# Minibinder variants against COQ7

The target is ubiquinone biosynthesis protein COQ7 from an Oceanospirillaceae bacterium.

Target sequence: MQSFGDIVAPSFVKQSFSRFMLRELRSDHAGEMGAVYIYKGVLAVTRDARVRNFAHNHLATEIQHLYFFDQWLPSNQHSKLIALWKLSGFLLGALSALMGKKVLFITIAAVETFVVKHYAQQINYLQTQGSQQEQALLPILEQLQAEEQHHRDDAEGRLMPNGPLAKLWCAVVGCGSALAVTIAKRV

Starting binder sequence: QDDTLKAKIEALRSFDYQFTLFFIFFRLMYKENGGGNRRRFRRARKLFRLAYRLFQAIMRKAKKEAKKQ

Co-folded model of the target and the binder:
């Protein structure tokens, strides 16, 4: 299968992107930073070998995603609240891991479900409304989505049956992710 | 520049509310999933308090930058 590092990205030219797409890309960089820090938070607190292996594998992928956006997207297009995204990610990862692997996998599955949907909305925009220059990002966004979907499926494969409070927890995590994306698009 | 700083401050205030909700539901989830381990709960509470102090520091820095306007 094609790895993320094998995809050739077009050169970044700000004028080739709508304001909508620039905001989306800003949020993507912020989200990948948050994702990296989720797994750093997990690894800071867990001693469970299976959880550590899960986190190391996912972190390796998220680091590649972050490095792409970090170098490709000029710093003036990055979110100004990077410290907040690092902090929020670390807190979410560490606290959920402290609750045990059952809660951790529920939390990761919820985050990745949001992320897969977020990229899906961007892909749909490019396919239906994006300029020819913007559509050059489709292979990159599709690969990002596929790799995050793999992460979601991995976490979902580890889930146990859960009750209404777990569903409410997933809703809180989803709302937090949506709030973070909304803010990162503008700041 | 001024509008960006205002948006940053409003965003941080929204996150203050979200941090509060997160901690409330974190405690409920912890109890439901057999989290009677007081050591793990103390570690989680310490982590949350540290994170909230860092968040408050970020908030103070943003407010200080706004006053220089």
């Amino acid at each position: 299968m094609q790895s993320f590092g094998d995809i050739v990205a077009p050169s970044f030219v700000k004028q080739s992107f709508s304001r909508f797409m620039l905001r989306e890309l800003r949020s993507d960089h912020a989200g990948e930073m948050g994702a990296v820090y989720i797994y750093k938070g997990v690894l800071a607190v867990t001693r469970d070998a299976r959880v550590r292996n899960f986190a190391h594998n996912h972190l390796a992928t998220e680091i590649q995603h972050l490095y792409f956006f970090d170098q490709w997207l000029p710093s003036n297009q990055h979110s100004k609240l990077i410290a907040l995204w690092k902090l929020s990610g670390f807190l979410l990862g560490a606290l959920s891991a402290l609750m045990g692997k059952k809660v951790l996998f529920i939390t990761i599955a919820a985050v990745e479900t949001f992320v897969v949907k977020h990229y899906a909305q961007q892909i749909n925009y490019l396919q239906t409304q994006g300029s020819q220059q913007e559509q050059a990002l489709l292979p990159i966004l599709e690969q990002l989505q596929a790799e995050e979907q793999h992460h979601r499926d991995d976490a979902e494969g580890r889930l146990m049956p859960n009750g209404p409070l777990a569903k409410l927890w997933c809703a809180v995590v989803g709302c937090g992710s949506a709030l973070a994306v909304t803010i990162a698009k503008r700041v | 520049q001024d509008d960006t700083l205002k948006a940053k401050i409003e965003a941080l205030r929204s996150f203050d509310y979200q941090f509060t909700l997160f901690f409330i539901f974190f405690r409920l989830m912890y109890k439901e999933n057999g989290g009677g381990n007081r050591r793990r709960f103390r570690r989680a509470r310490k982590l949350f308090r540290l994170a909230y102090r860092l968040f408050q520091a970020i908030m103070r820095k943003a407010k200080k930058e706004a006053k220089k306007q």

All structures and outcomes here come from computational prediction, and none has been measured.

## Met29→His

Swapping Met29, on the binder's first helix, for histidine is predicted to weaken binding. Methionine lies against target Val103, Leu165, Ala166 and Trp169, whereas the variant cannot be placed reliably. A rigid, polar ring probably suits this greasy patch less than a flexible, nonpolar chain. The starting design remains the current lead.

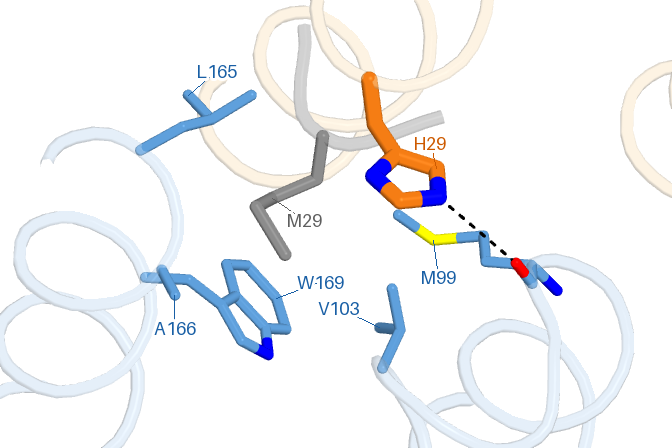
Met29→His near target Met99, Val103, Leu165, Ala166 and Trp169, with the old side chain gray, the new one orange and target residues blue. Dashes in these pictures mark polar contacts in a single prediction; some don't hold up in repeat predictions, and the text doesn't count them.

## Phe26→Val

The predicted effect of Phe26→Val is negative. This first-helix ring covers target Leu95, Met99 and Trp169. Valine is also hydrophobic but may be too short to span them, though the variant's position is too uncertain to confirm that. Phe26 stays.

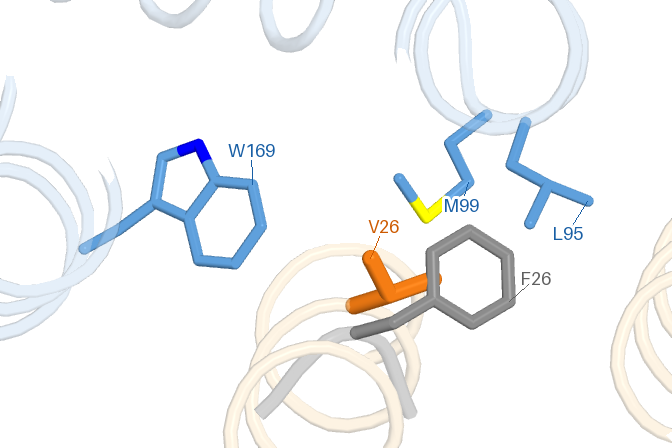
Phe26→Val beside target Leu95, Met99 and Trp169.

## Phe19→Lys/Ile58→Tyr

Together, these swaps are expected to hurt badly and are dropped. In the current lead, first-helix Phe19 touches target Leu91, and second-helix Ile58 meets target Ala83. No dependable binding mode emerges for the variant. Lysine may bring a charge into nonpolar surroundings, and tyrosine may crowd its site, but their effects cannot be separated.

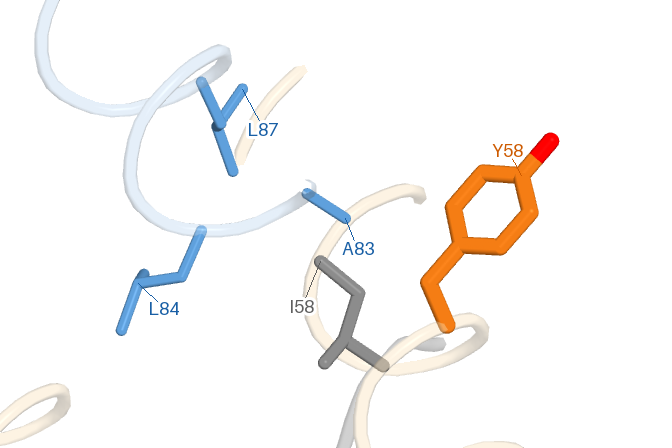
Ile58→Tyr near target Ala83, Leu84 and Leu87, with the variant overlaid on the earlier design's pose.

## Phe15→Leu/Arg40→Lys

This pair is predicted to be neutral. On the first helix, Phe15 contacts target Leu84, Trp85, Ala180 and Ile183; leucine keeps Trp85 and Ile183 and reaches Leu179, while binder Leu21 picks up target Val172. Second-helix position 40 only grazes the target with either basic residue. The aromatic ring at 15 appears dispensable, but the current lead is unchanged.

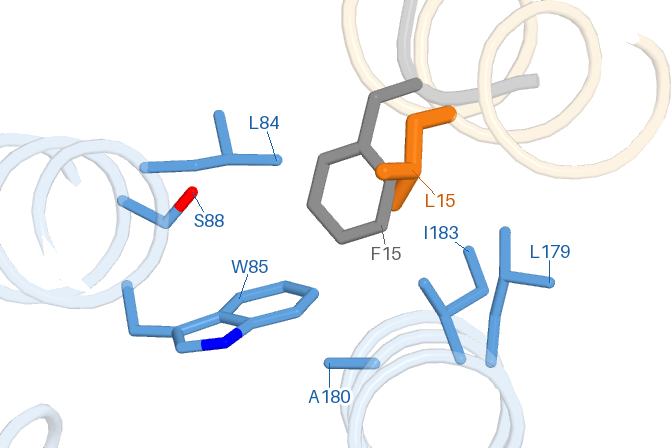
Phe15→Leu among target Leu84, Trp85, Ser88, Leu179, Ala180 and Ile183.

## Lys8→Phe/Gln18→Asn

With these two first-helix swaps, the modelled interaction gets weaker. Lys8 rests against target Leu81 and Val187. Gln18 hydrogen-bonds to the backbone of target Val172 and lies along Gly176 and Leu179. Asparagine, one carbon shorter, might not reach that backbone, but the variant's placement is unreliable and the phenylalanine could equally be responsible. Neither is kept.

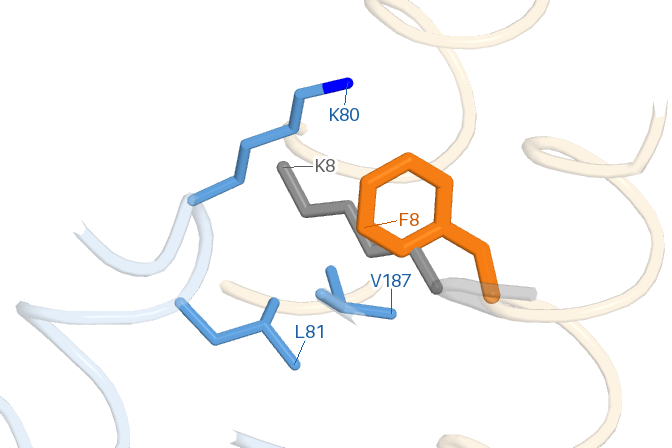
Lys8→Phe near target Lys80, Leu81 and Val187.

## Glu32→Lys/Leu47→Tyr

This combination is predicted to be deleterious and is set aside. Glu32, late in the first helix, touches target Leu165, while second-helix Leu47 sits against target Leu91, Ala94 and Leu95. The variant has no well-defined position on the target. Either the charge reversal or a bulky phenol in leucine's nonpolar niche could account for the loss.

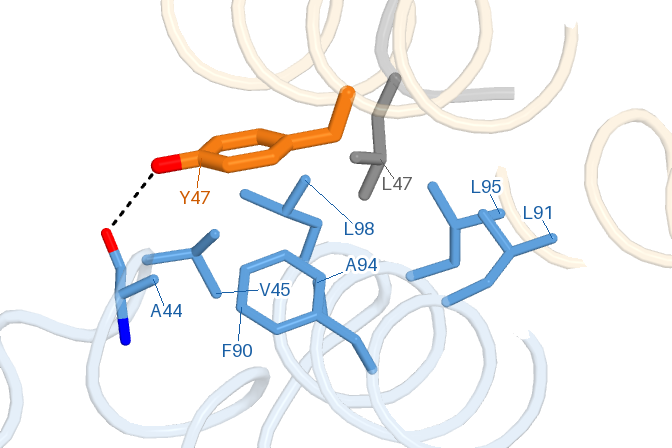
Leu47→Tyr with target Ala44, Val45, Phe90, Leu91, Ala94, Leu95 and Leu98.

## Lys8→Leu

Lys8→Leu is predicted to strengthen binding, and this variant becomes the current lead. Leucine keeps the contact with target Leu81, though not Val187, and plausibly suits this nonpolar spot because it carries no charge. Elsewhere, binder Glu10 forms a salt bridge with target Arg186, binder Phe25 reaches target Leu165, and binder Ile58 reaches target Leu84. Binder Phe22 loses target Leu91. The benefit may therefore partly reflect a shift across the interface.

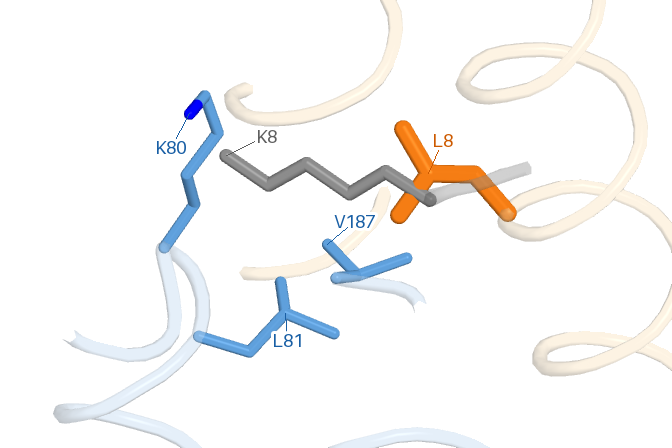
Lys8→Leu beside target Lys80, Leu81 and Val187.

## Glu32→Lys

On its own, Glu32→Lys is expected to hurt. Both side chains touch target Leu165, so the contacts do not explain the difference. The charge reversal may matter, and it could have contributed to the earlier result with Leu47→Tyr. Glutamate is retained.

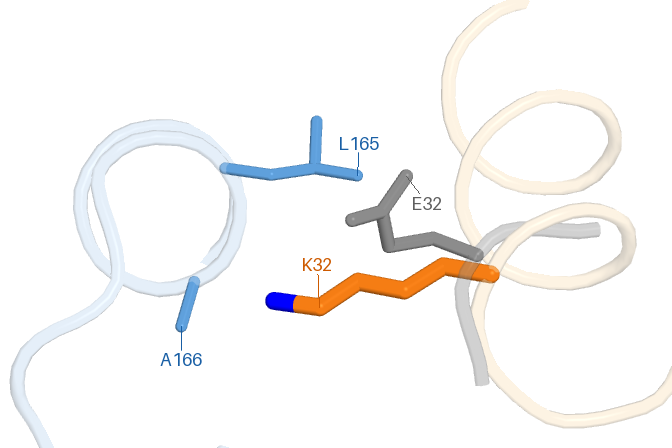
Glu32→Lys near target Leu165 and Ala166.

## Ala11→Met/Glu32→Gln

The modelled interaction gets much weaker with these first-helix swaps, so the current lead stands. Methionine meets target Ile183 as alanine did, and glutamine still touches target Leu165. However, binder Leu8 leaves target Leu81, and binder Glu10 loses its salt bridge to target Arg186. A longer side chain at 11 might wedge this end of the helix away, although removing the charge at 32 may also be costly.

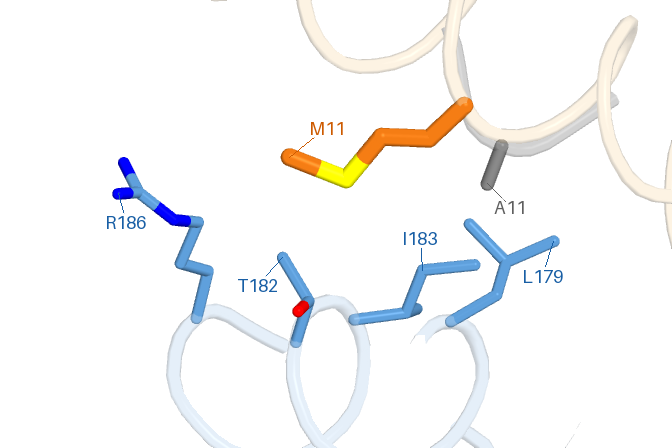
Ala11→Met among target Leu179, Thr182, Ile183 and Arg186.

## Ile58→Phe/Met59→Ile

For these second-helix neighbors, the predicted effect is strongly negative. Phe58 keeps target Ala83 and Leu84 and adds Leu87, while Ile59 gives up methionine's faint touch on Leu84. Binder Leu12 and Ala62 gain target Ile183 and Leu81, respectively, but binder Leu8, Glu10 and Ala11 lose their partners, target Leu81, Arg186 and Ile183. Local gains seem to come at the first helix's expense, and neither swap is carried forward.

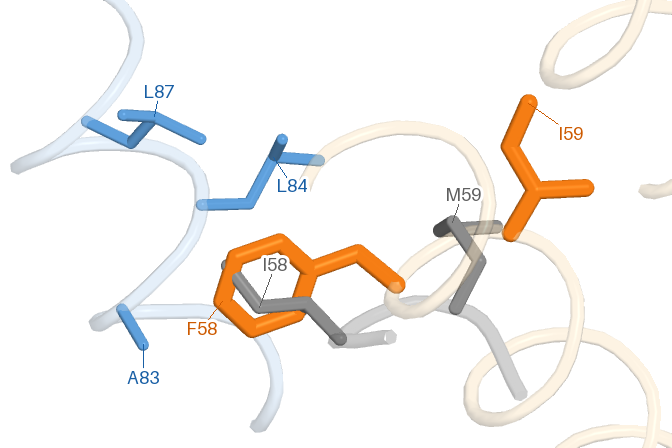
Ile58→Phe/Met59→Ile beside target Ala83, Leu84 and Leu87.

## Phe15→Val/Phe55→Ser

These swaps are predicted to strengthen binding greatly, and both enter the current lead. Phe15 contacted target Leu84, Trp85, Leu179 and Ile183; valine only brushes the last two. Second-helix Phe55 leaned on target Leu84, and serine hardly reaches Leu84 or Leu87. Meanwhile, binder Ala7, Leu21 and Met29 gain target Arg186, Val172 and Met99, respectively.

Removing two large rings may let the helices settle better along the target. Leucine at 15 was tolerated in an earlier pair, which fits this reading, but neither swap can be credited alone.

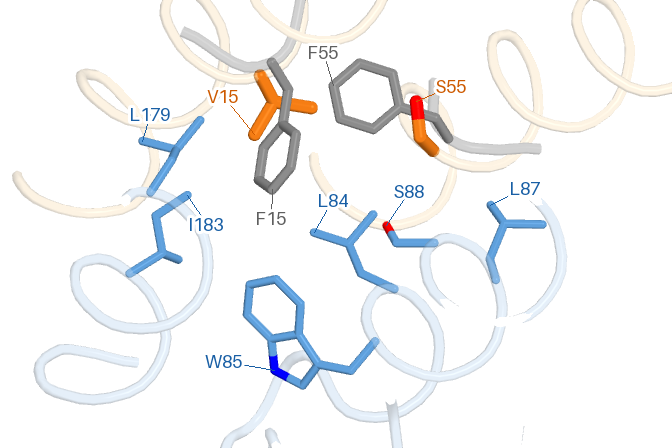
Phe15→Val/Phe55→Ser with target Leu84, Trp85, Leu87, Ser88, Leu179 and Ile183.

## Met59→Phe

Met59→Phe is expected to help. By now, second-helix Met59 rests on target Leu84. Phenylalanine covers both Leu84 and the loop residue Leu81, and binder Thr4 regains target Lys80. A broad, nonpolar ring seems well suited to spanning the two leucines. This variant takes over as the current lead.

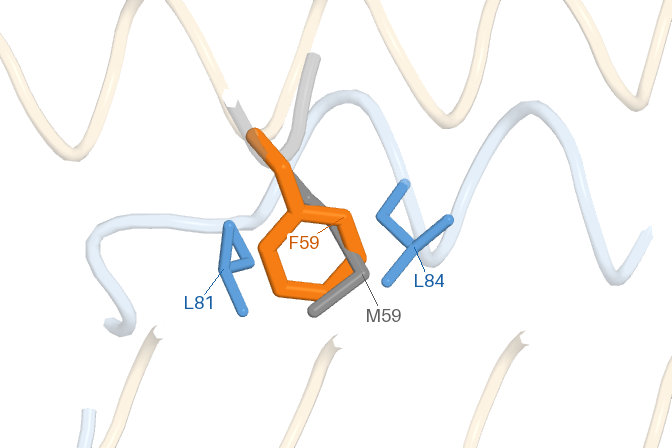
Met59→Phe against target Leu81 and Leu84.

## Leu8→His

Histidine in place of Leu8 is predicted to weaken binding. In the current lead, leucine touches target Leu81 and Val187; histidine keeps only Val187. Binder Thr4 also loses target Lys80, and binder Ala7 and Glu10 both lose target Arg186. As with the original lysine, a polar side chain appears to anchor this end less well than leucine, which stays.

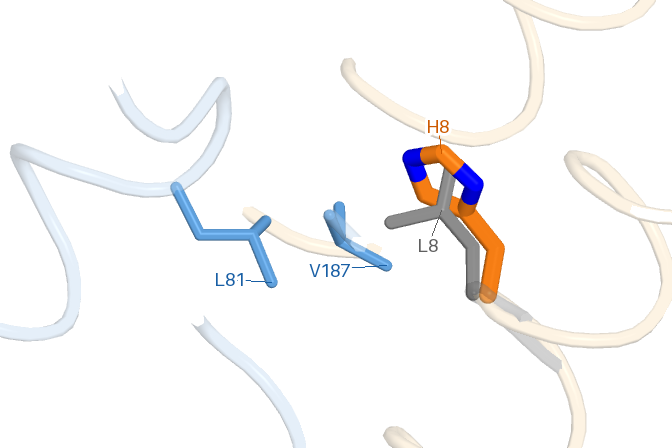
Leu8→His near target Leu81 and Val187.

## Leu54→Arg

The predicted effect of this second-helix swap is negligible. Arginine touches target Leu87 just as leucine does, perhaps using its aliphatic stem while its charged tip remains in water. The current lead keeps Leu54.

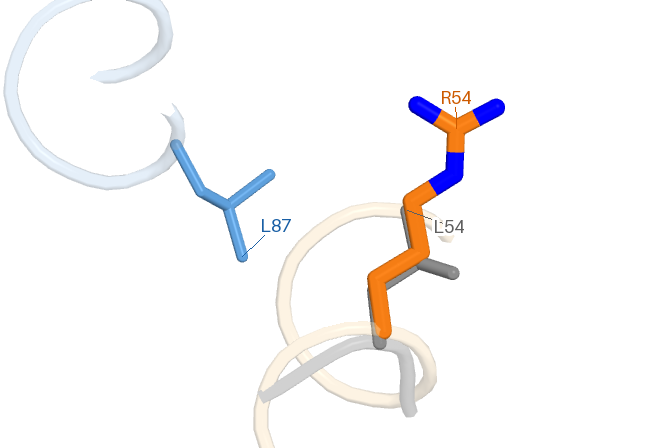
Leu54→Arg beside target Leu87.

## Gln18→Arg/Phe26→Val

This first-helix pair is predicted to be highly deleterious and is not adopted. The variant cannot be positioned with confidence. It replaces both the glutamine bonded to target Val172's backbone and the ring covering target Leu95, Met99 and Trp169. Valine at 26 was already unfavorable alone in the starting design; arginine may add strain beside target Gly176 and Leu179, but its share is unknown.

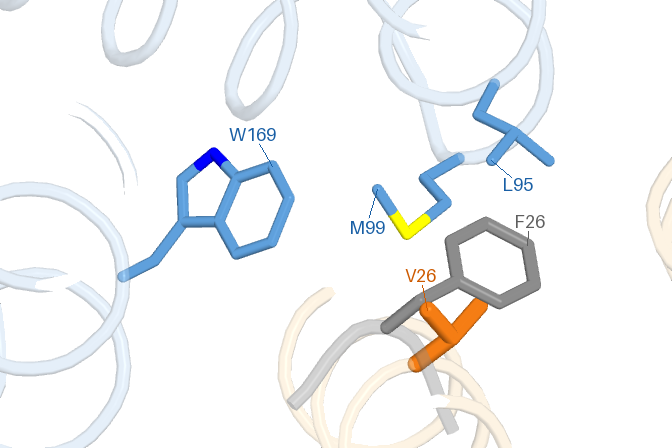
Phe26→Val near target Leu95, Met99 and Trp169.

## What the predictions favor

The best design carries Lys8→Leu/Phe15→Val/Phe55→Ser/Met59→Phe. It has a confidently modelled interface and is predicted to bind much more strongly than the start.

Final binder sequence: QDDTLKALIEALRSVDYQFTLFFIFFRLMYKENGGGNRRRFRRARKLFRLAYRLSQAIFRKAKKEAKKQ

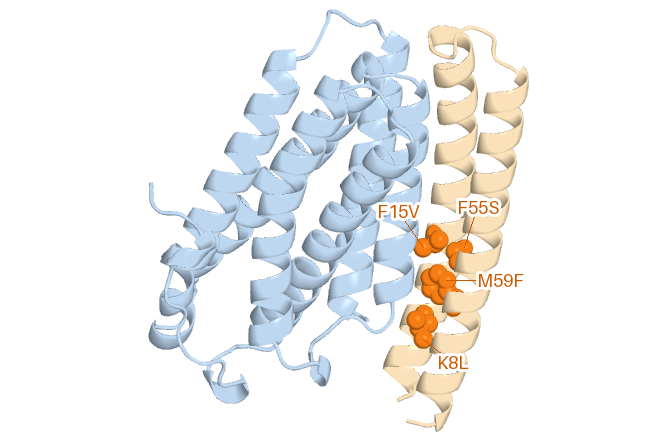
The final complex, with the target pale blue, the binder pale orange and side chains that differ from the start as orange spheres.

The predictions favor a largely hydrophobic face on two helices. Binder Phe22, Phe25, Phe26 and Met29 surround target Trp169 and reach neighbors including Leu95, Met99 and Leu165. Single swaps support a large ring at 26 and a flexible, nonpolar chain at 29. Binder Phe19, Leu47 and Ala51 cover target Leu91. At the other end, leucine at 8 and phenylalanine at 59 suit target Leu81, with Phe59 and Ile58 also covering Leu84. Smaller residues at 15 and 55 are favored as a pair, so more bulk is not always better.

The best design also keeps two polar links: binder Gln18 to the backbone of target Val172, and binder Glu10 to target Arg186. Binder position 54 tolerates arginine, while 32 prefers glutamate to lysine.

The predictions argue against lysine or histidine at binder position 8, histidine at 29 and valine at 26. Enlarging Ala11 or Ile58, or replacing Gln18, Phe19 or Leu47, also looks risky, though that evidence comes only from paired swaps.